Mutating a minibinder against a UTRA domain

The binder covered a surface made of an exposed strand, a neighbouring loop and helix, and a short hydrophobic stretch beyond them. That surface belongs to a UTRA domain-containing protein from Gammaproteobacteria.

Target sequence: MIKLERLRQIGGSNVSREEIWLPAARFAGLMSVDPEAFENLLYPFYESQCGQLVASARETLTVETADAPTAKALEIAQGAPVVNIERLALGYDGTPLEFRRTLGNAETFRYQVDIT

Starting binder, 94 residues: MTRIPLTTEGPPNGRELSAELRRIAARELAASAGEIEAALEAARAAFRAPIFDLDLFVSLFLHAYRRNPGASAAEVIDWIVRRYGRFDRPRRRR

Backbone model:
Amino acid sequence: MIKLERLRQIGGSNVSREEIWLPAARFAGLMSVDPEAFENLLYPFYESQCGQLVASARETLTVETADAPTAKALEIAQGAPVVNIERLALGYDGTPLEFRRTLGNAETFRYQVDIT
Amino acid sequence: MTRIPLTTEGPPNGRELSAELRRIAARELAASAGEIEAALEAARAAFRAPIFDLDLFVSLFLHAYRRNPGASAAEVIDWIVRRYGRFDRPRRRR
């Protein structure tokens, strides 16, 4: 198993932290890549580096409270509200390729939906 | 288990995202990067989702475009929009 731990910043402020799990056999090509060479858009990067094609994904969004590690990573108070987004990404053959958990500071993280 | 720590400025502003799409188009496709970038930017402007849903869109576009050499970029984008139904404009409420 390969785990990517991605911190996203805007103007030096931490806005989200992601944990991304990938099967080691399919994604072995990432282990020799310099972290600074990782692309912002990972799914095209998975194709170029490992030949892995993401075809679909399912997401669940929940609101949680920050535990101690999350509060530290996002520089917010423990117990502050966070947005939790879990995504399972599948290949064209239905194989699970990637699981993501994204935790965002509810004040600054935007998962934009317009509701009438 | 192998851990890879990453730090990424994000979400990218529109200029930085356009530069990223141009780089991907130039690297991954044999066609004019400018035409494909314009089509991706038009699709992105209509796309109502966080940056990682754009991640999925770009992956689908590259795969479909390579497999349909007679199709224009706009035709492939339209097919993806109709097939997946994930691109909508924000509705304004007050």

The binder's first strand paired with the target's strand from K3 to Q9. Its first helix lay beside target E39 to L41, and its third helix ran across target L41 to E47 and L53 to S56. All structures and binding effects here are computed predictions that only experiments could confirm. Each design was made from the baseline, the best binder up to that point, and compared with it. Mutations always refer to the binder.

Design 1. E9→R/R48→G was predicted to be tolerated, with no real change. On the binder's strand, E9 had only grazed the target, whereas arginine formed a backbone hydrogen bond with target R8. Loop position 48 made no lasting contact as either residue. Away from the mutations, binder L56 lost its packing against target S56. The starting binder remained the baseline.

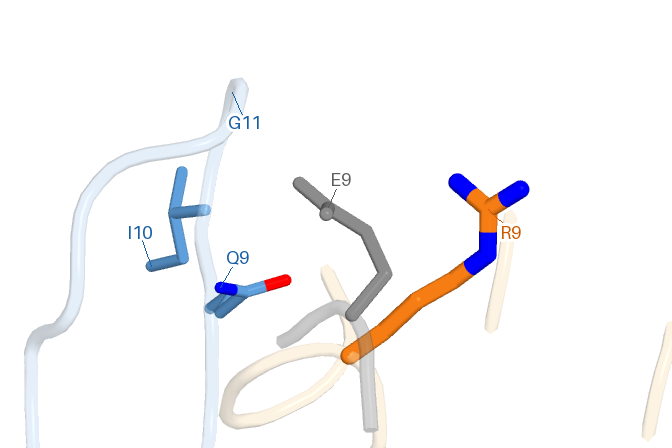
E9→R near target Q9, I10 and G11, with the old side chain in gray, the new one in orange and target residues in blue. The close-ups each come from a single predicted structure, whose polar contacts are dashed; some don't hold up in repeat predictions, and the text doesn't count them.

Design 2. G10→L/L60→R was predicted to be advantageous. Glycine, just past the binder's strand, had offered only a backbone hydrogen bond to target Q9. Leucine kept that bond and added a side chain that rested against target R8 and I10. In the third helix, position 60 exchanged packing on target A55 for a hydrogen bond to its backbone. Binder T8 also gained a hydrogen bond to target R8, and binder I51 reached target Y111. Either mutation may have contributed, and both entered the baseline.

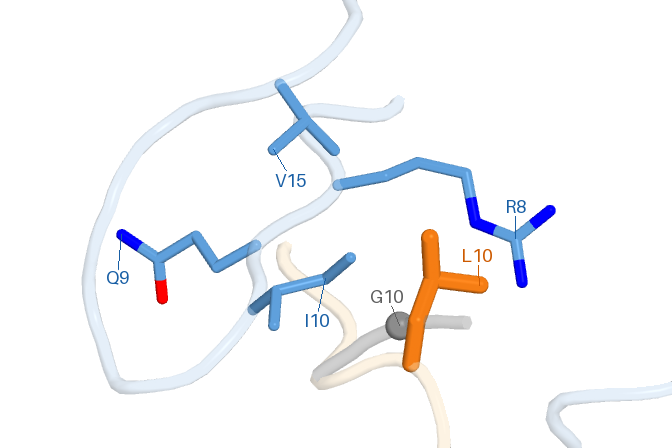
G10→L beside target R8, Q9, I10 and V15.

Design 3. For L10→F/L62→D, the prediction was severely damaging. No reliable bound arrangement emerged, so there were no new contacts to examine. L10 had lain against target R8 and I10, and L62 had sat loosely near target P44 and E47. An aspartate there could have been repelled by E47, although the pair did not separate that effect from the phenylalanine's. Both were discarded.

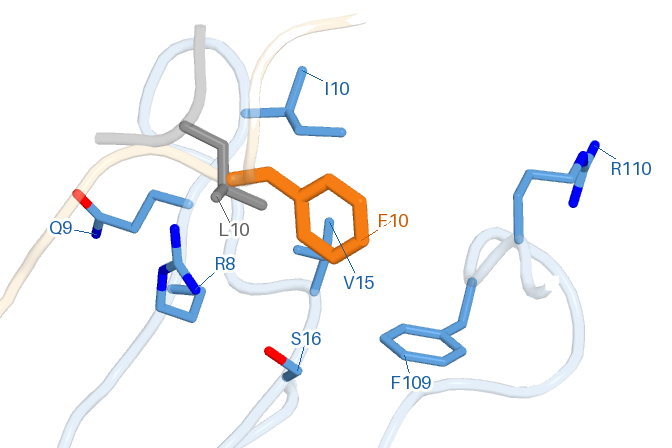
L10→F among target R8, Q9, I10, V15 and F109.

Design 4. D55→T/H63→Y was predicted to be damaging. The binder's placement became uncertain. In the baseline, D55 of the third helix had nestled against target L41, L42 and Y43, hydrogen-bonded to the backbone of L42 and Y43, and formed a salt bridge with target R100. A carboxylate can accept hydrogen bonds from backbone amides while pairing with an arginine, a combination that neutral threonine cannot reproduce. Tyrosine may also have fitted poorly where H63 had touched target Y92. The baseline stood.

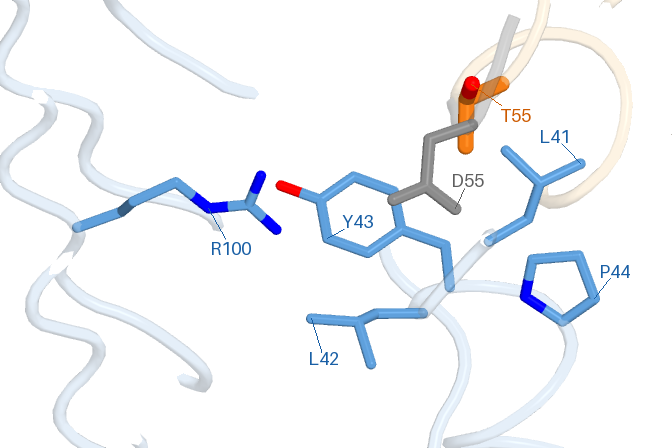
D55→T with target L41, L42, Y43, P44 and R100.

Design 5. E9→D/D55→Y was predicted to be highly damaging. The model could not settle on a complex. E9 had packed against target I10 and hydrogen-bonded to the backbone of target G11, which a shorter aspartate might not reach. At position 55, tyrosine put a large uncharged ring where a compact acid had met the target's backbone and R100, plausibly the greater disruption. Neither mutation was kept.

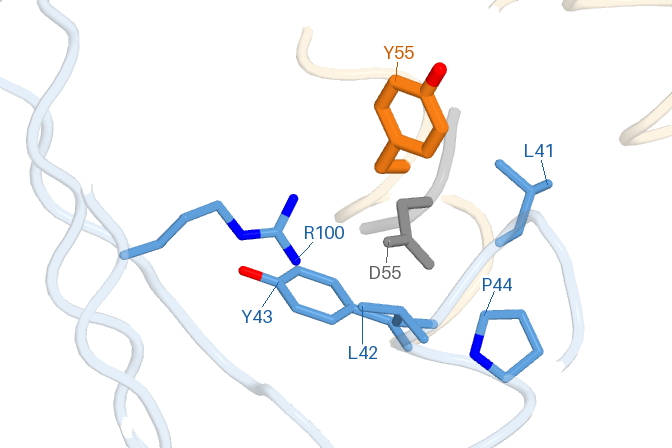
D55→Y facing target L41 to P44 and R100.

Design 6. The combination I4→S/E9→K/D55→E was predicted to be damaging. It too lacked a dependable binding position. I4 had rested on a hydrophobic patch formed by target L4, P35 and F38, which a small polar serine would cover poorly. Lysine reversed the charge at position 9. Glutamate preserved the charge at 55, but its extra carbon may have misplaced the carboxylate. With all three changed together, the cause stayed open, and the baseline was unchanged.

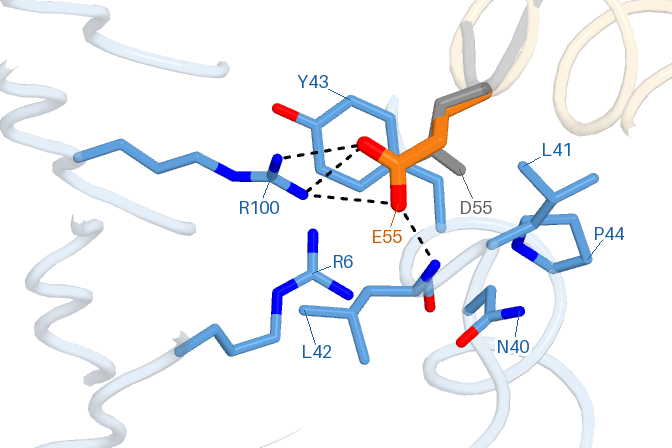
D55→E near target N40, L41, L42, Y43 and R100.

Design 7. T7→R/T8→S/L62→I was predicted to be advantageous. Arginine lay against target Q9 as threonine had. S8 preserved the strand pairing with target L7 and Q9 and the hydrogen bond to target R8, and added another to target N40. Where L62 had made only glancing contact, isoleucine packed against target P44, E47 and L53, suggesting that its branching suited this space. These gains came even though binder D55 lost its packing on target L42 and its salt bridge with target R100. All three mutations were carried forward.

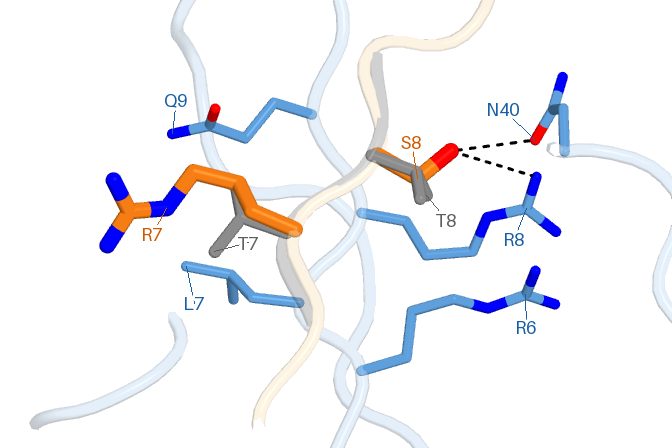
T8→S and T7→R along target R6, L7, R8, Q9 and N40.

Design 8. R27→H/D55→F was predicted to be strongly damaging. No trustworthy complex was obtained. R27, in the first helix, had formed a salt bridge with target E39, which a shorter and mostly neutral histidine would struggle to maintain. D55 had still hydrogen-bonded to the backbone of target L42 and Y43, something a phenylalanine side chain cannot do. The loss of either polar contact could have mattered, and the pair was dropped.

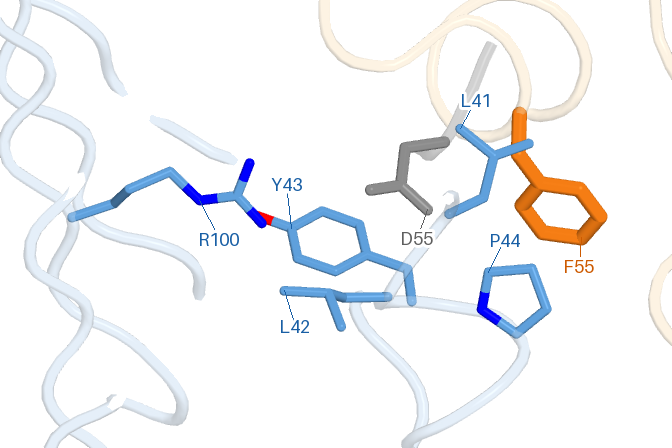
D55→F beside target L41, L42, Y43, P44 and R100.

Design 9. With E20→M/E28→N, the change was predicted to be tolerated but to bring no clear gain. In the first helix, position 20 shifted its packing from target N40 to L41, while binder L17 lost contact with that same leucine. Asparagine at 28 removed a negative charge close to target E47 but hardly touched it. One hydrophobic contact seemed simply to have replaced another, and the baseline was retained.

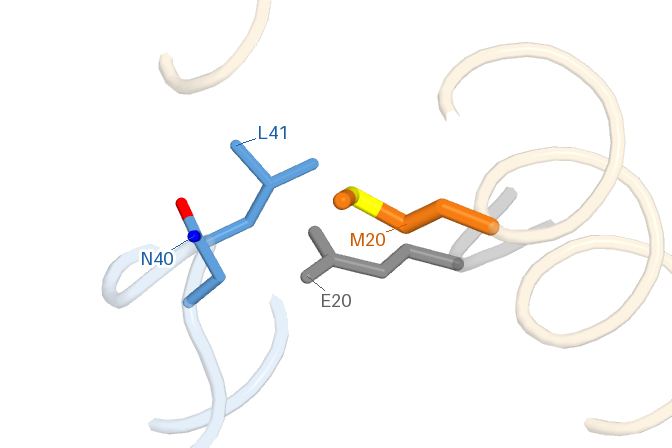
E20→M next to target N40 and L41.

Design 10. S8→T/R60→L/I62→L, which restored three starting residues, was predicted to be damaging. T8 kept its hydrogen bonds but no longer packed on target R6. L60 traded the hydrogen bond to the backbone of target A55 for packing, and L62 lost the close fit with target P44, E47 and L53. Binder D55 regained its salt bridge with target R100, evidently without making up the difference. This supported S8, R60 and I62 as a group, and they stayed in the baseline.

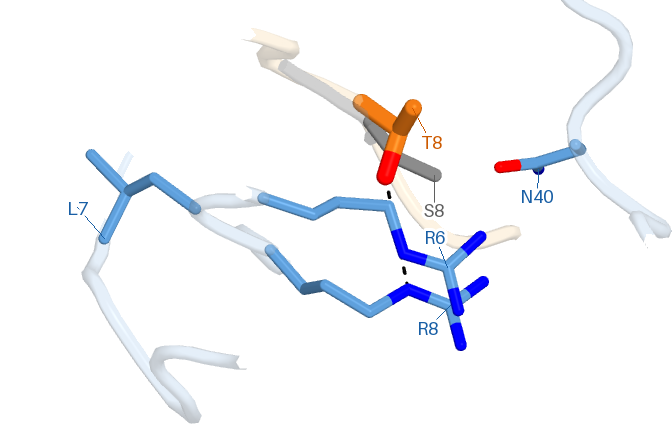
S8→T with target R6, L7, R8 and N40.

Design 11. M1→H/R3→T/L10→F/E20→T was predicted to be advantageous. Binder R3 had formed a salt bridge with target E5 but sat near the like charge of target K3, whereas neutral threonine packed against both. Position 20 left target N40, with threonine hydrogen-bonding to target E39 and resting on target L41 and P44. Binder P12 also settled against target N40 and L41. H1 made less contact than methionine had, and F10 kept target R8 and Q9 while losing I10. All four joined the baseline. Since phenylalanine was accommodated here, L62→D became the likelier cause of the setback in design 3.

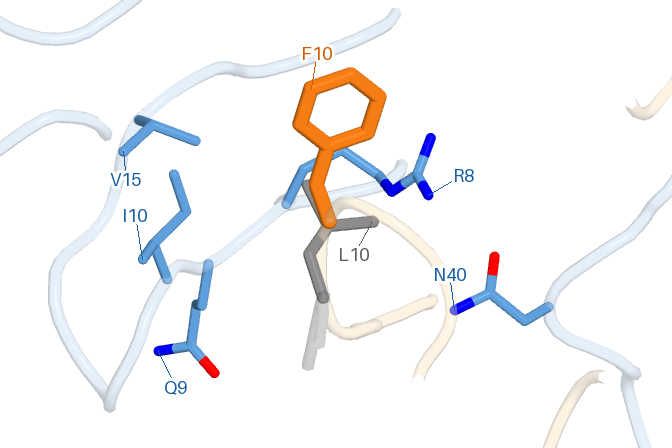
L10→F beside target R8, Q9, I10, V15 and N40.

Design 12. R7→A/F10→N/E16→Y/S59→K was predicted to be very damaging. The binder could not be placed with any certainty. The baseline had used R7 to pack on target Q9, F10 to pack on target R8, and E16 to hydrogen-bond with target N40. S59 had hydrogen-bonded to the backbone of target V54, where a long lysine may have been crowded. Because the strand and both contacting helices changed at once, no single mutation could be blamed, and none was adopted.

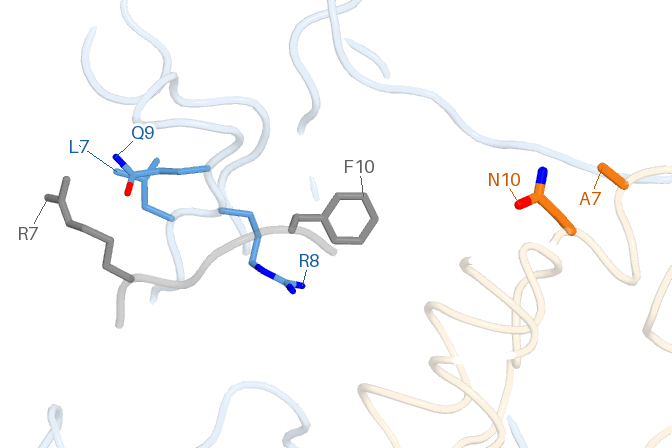
F10→N and R7→A, laid onto the earlier design's pose, with target L7, R8 and Q9.

Design 13. The prediction for F10→K/L17→V/R66→M was damaging. K10 made backbone hydrogen bonds with target R8 and N40, but the packing on R8 and the pairing with target Q9 disappeared. Binder L6 and S8 also lost their backbone bonds to target L7, suggesting a loosened strand. In the third helix, methionine gave up the salt bridge between R66 and target E47 and found no lasting partner. Position 17 only brushed target L41 before and after. The baseline was kept.

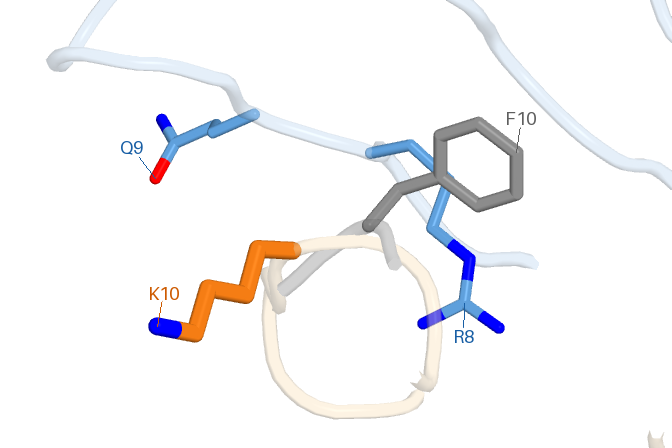
F10→K near target R8 and Q9.

Design 14. R7→K/T20→W/D55→L was predicted to be severely damaging. No convincing bound structure was found. Lysine conserved the charge beside target Q9, but tryptophan was far bulkier than the threonine that had fitted among target E39, L41 and P44. Leucine resembles aspartate in shape, yet its side chain could neither hydrogen-bond to the backbone of target L42 and Y43 nor pair with target R100. The latter two mutations were the likelier causes, and all three were set aside.

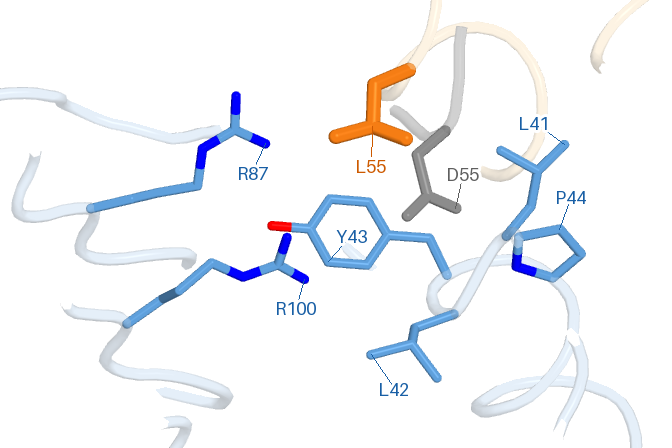
D55→L among target L41 to P44, R87 and R100.

Design 15. T2→V/D88→L was predicted to be damaging. Valine still packed on target M31 and added a backbone hydrogen bond with target K3, while loop position 88 had no steady contact either way. These local contacts did not explain the decline. Farther off, binder T20 lost its hydrogen bond to target E39, and binder R23 and I51 lost their packing on target S48 and Y111, respectively. Neither mutation was carried forward.

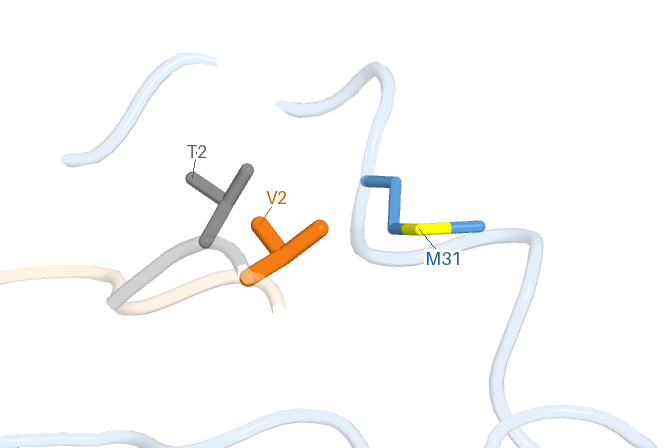
T2→V against target M31.

Design 16. V58→L/A71→L was predicted to be advantageous. In the third helix, leucine packed against target P44 as valine had, and loop position 71 stayed clear of the target. The new contacts arose in the first helix: binder I24 reached target P44, R23 hydrogen-bonded to target S48, and R27 packed against S48. Binder E9 lost its bond to the backbone of target G11. The larger side chains may have adjusted how the helices sat, though neither was tested alone. Both were kept.

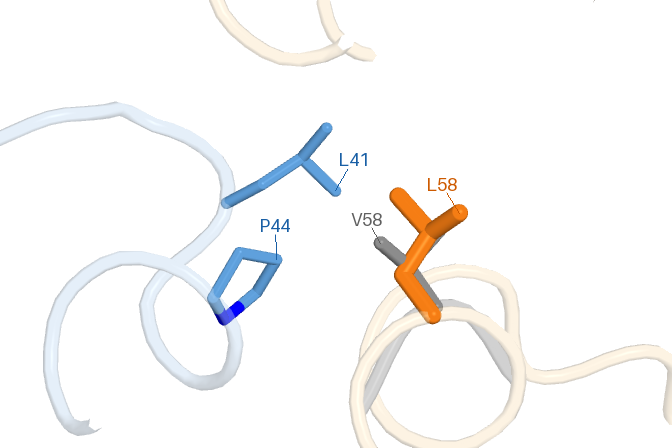
V58→L beside target L41 and P44.

Design 16 was the best overall and was predicted to be far better than the starting binder, with a confidently modelled interface.

Final binder: HTTIPLRSEFPPNGRELSATLRRIAARELAASAGEIEAALEAARAAFRAPIFDLDLFLSRFIHAYRRNPGLSAAEVIDWIVRRYGRFDRPRRRR

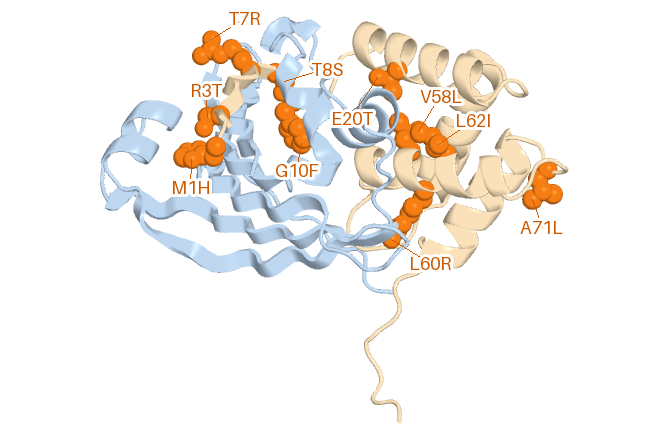
The whole final complex, with the target in pale blue, the binder in pale orange and side chains that differ from the start as orange spheres.

The predictions favored a binder strand paired with target K3 to Q9, with hydrophobic I4 and L6 covering target L4, P35 and F38. Small polar residues suited binder positions 3, 8 and 20, and leucine or phenylalanine at 10 provided packing on target R8. In the third helix, the favored designs placed L58 and I62 around target P44, R60 at the backbone of target A55, and R66 opposite target E47. They all kept D55 against the backbone of target L42 and Y43, usually within reach of target R100. Every design that replaced this aspartate, even with glutamate, lost a reliable predicted complex, although each carried other mutations too. The predictions also argued against an acid at 62, a bulky residue at 20, and changes that loosened the strand pairing or removed the arginines facing the target's acidic E39 and E47.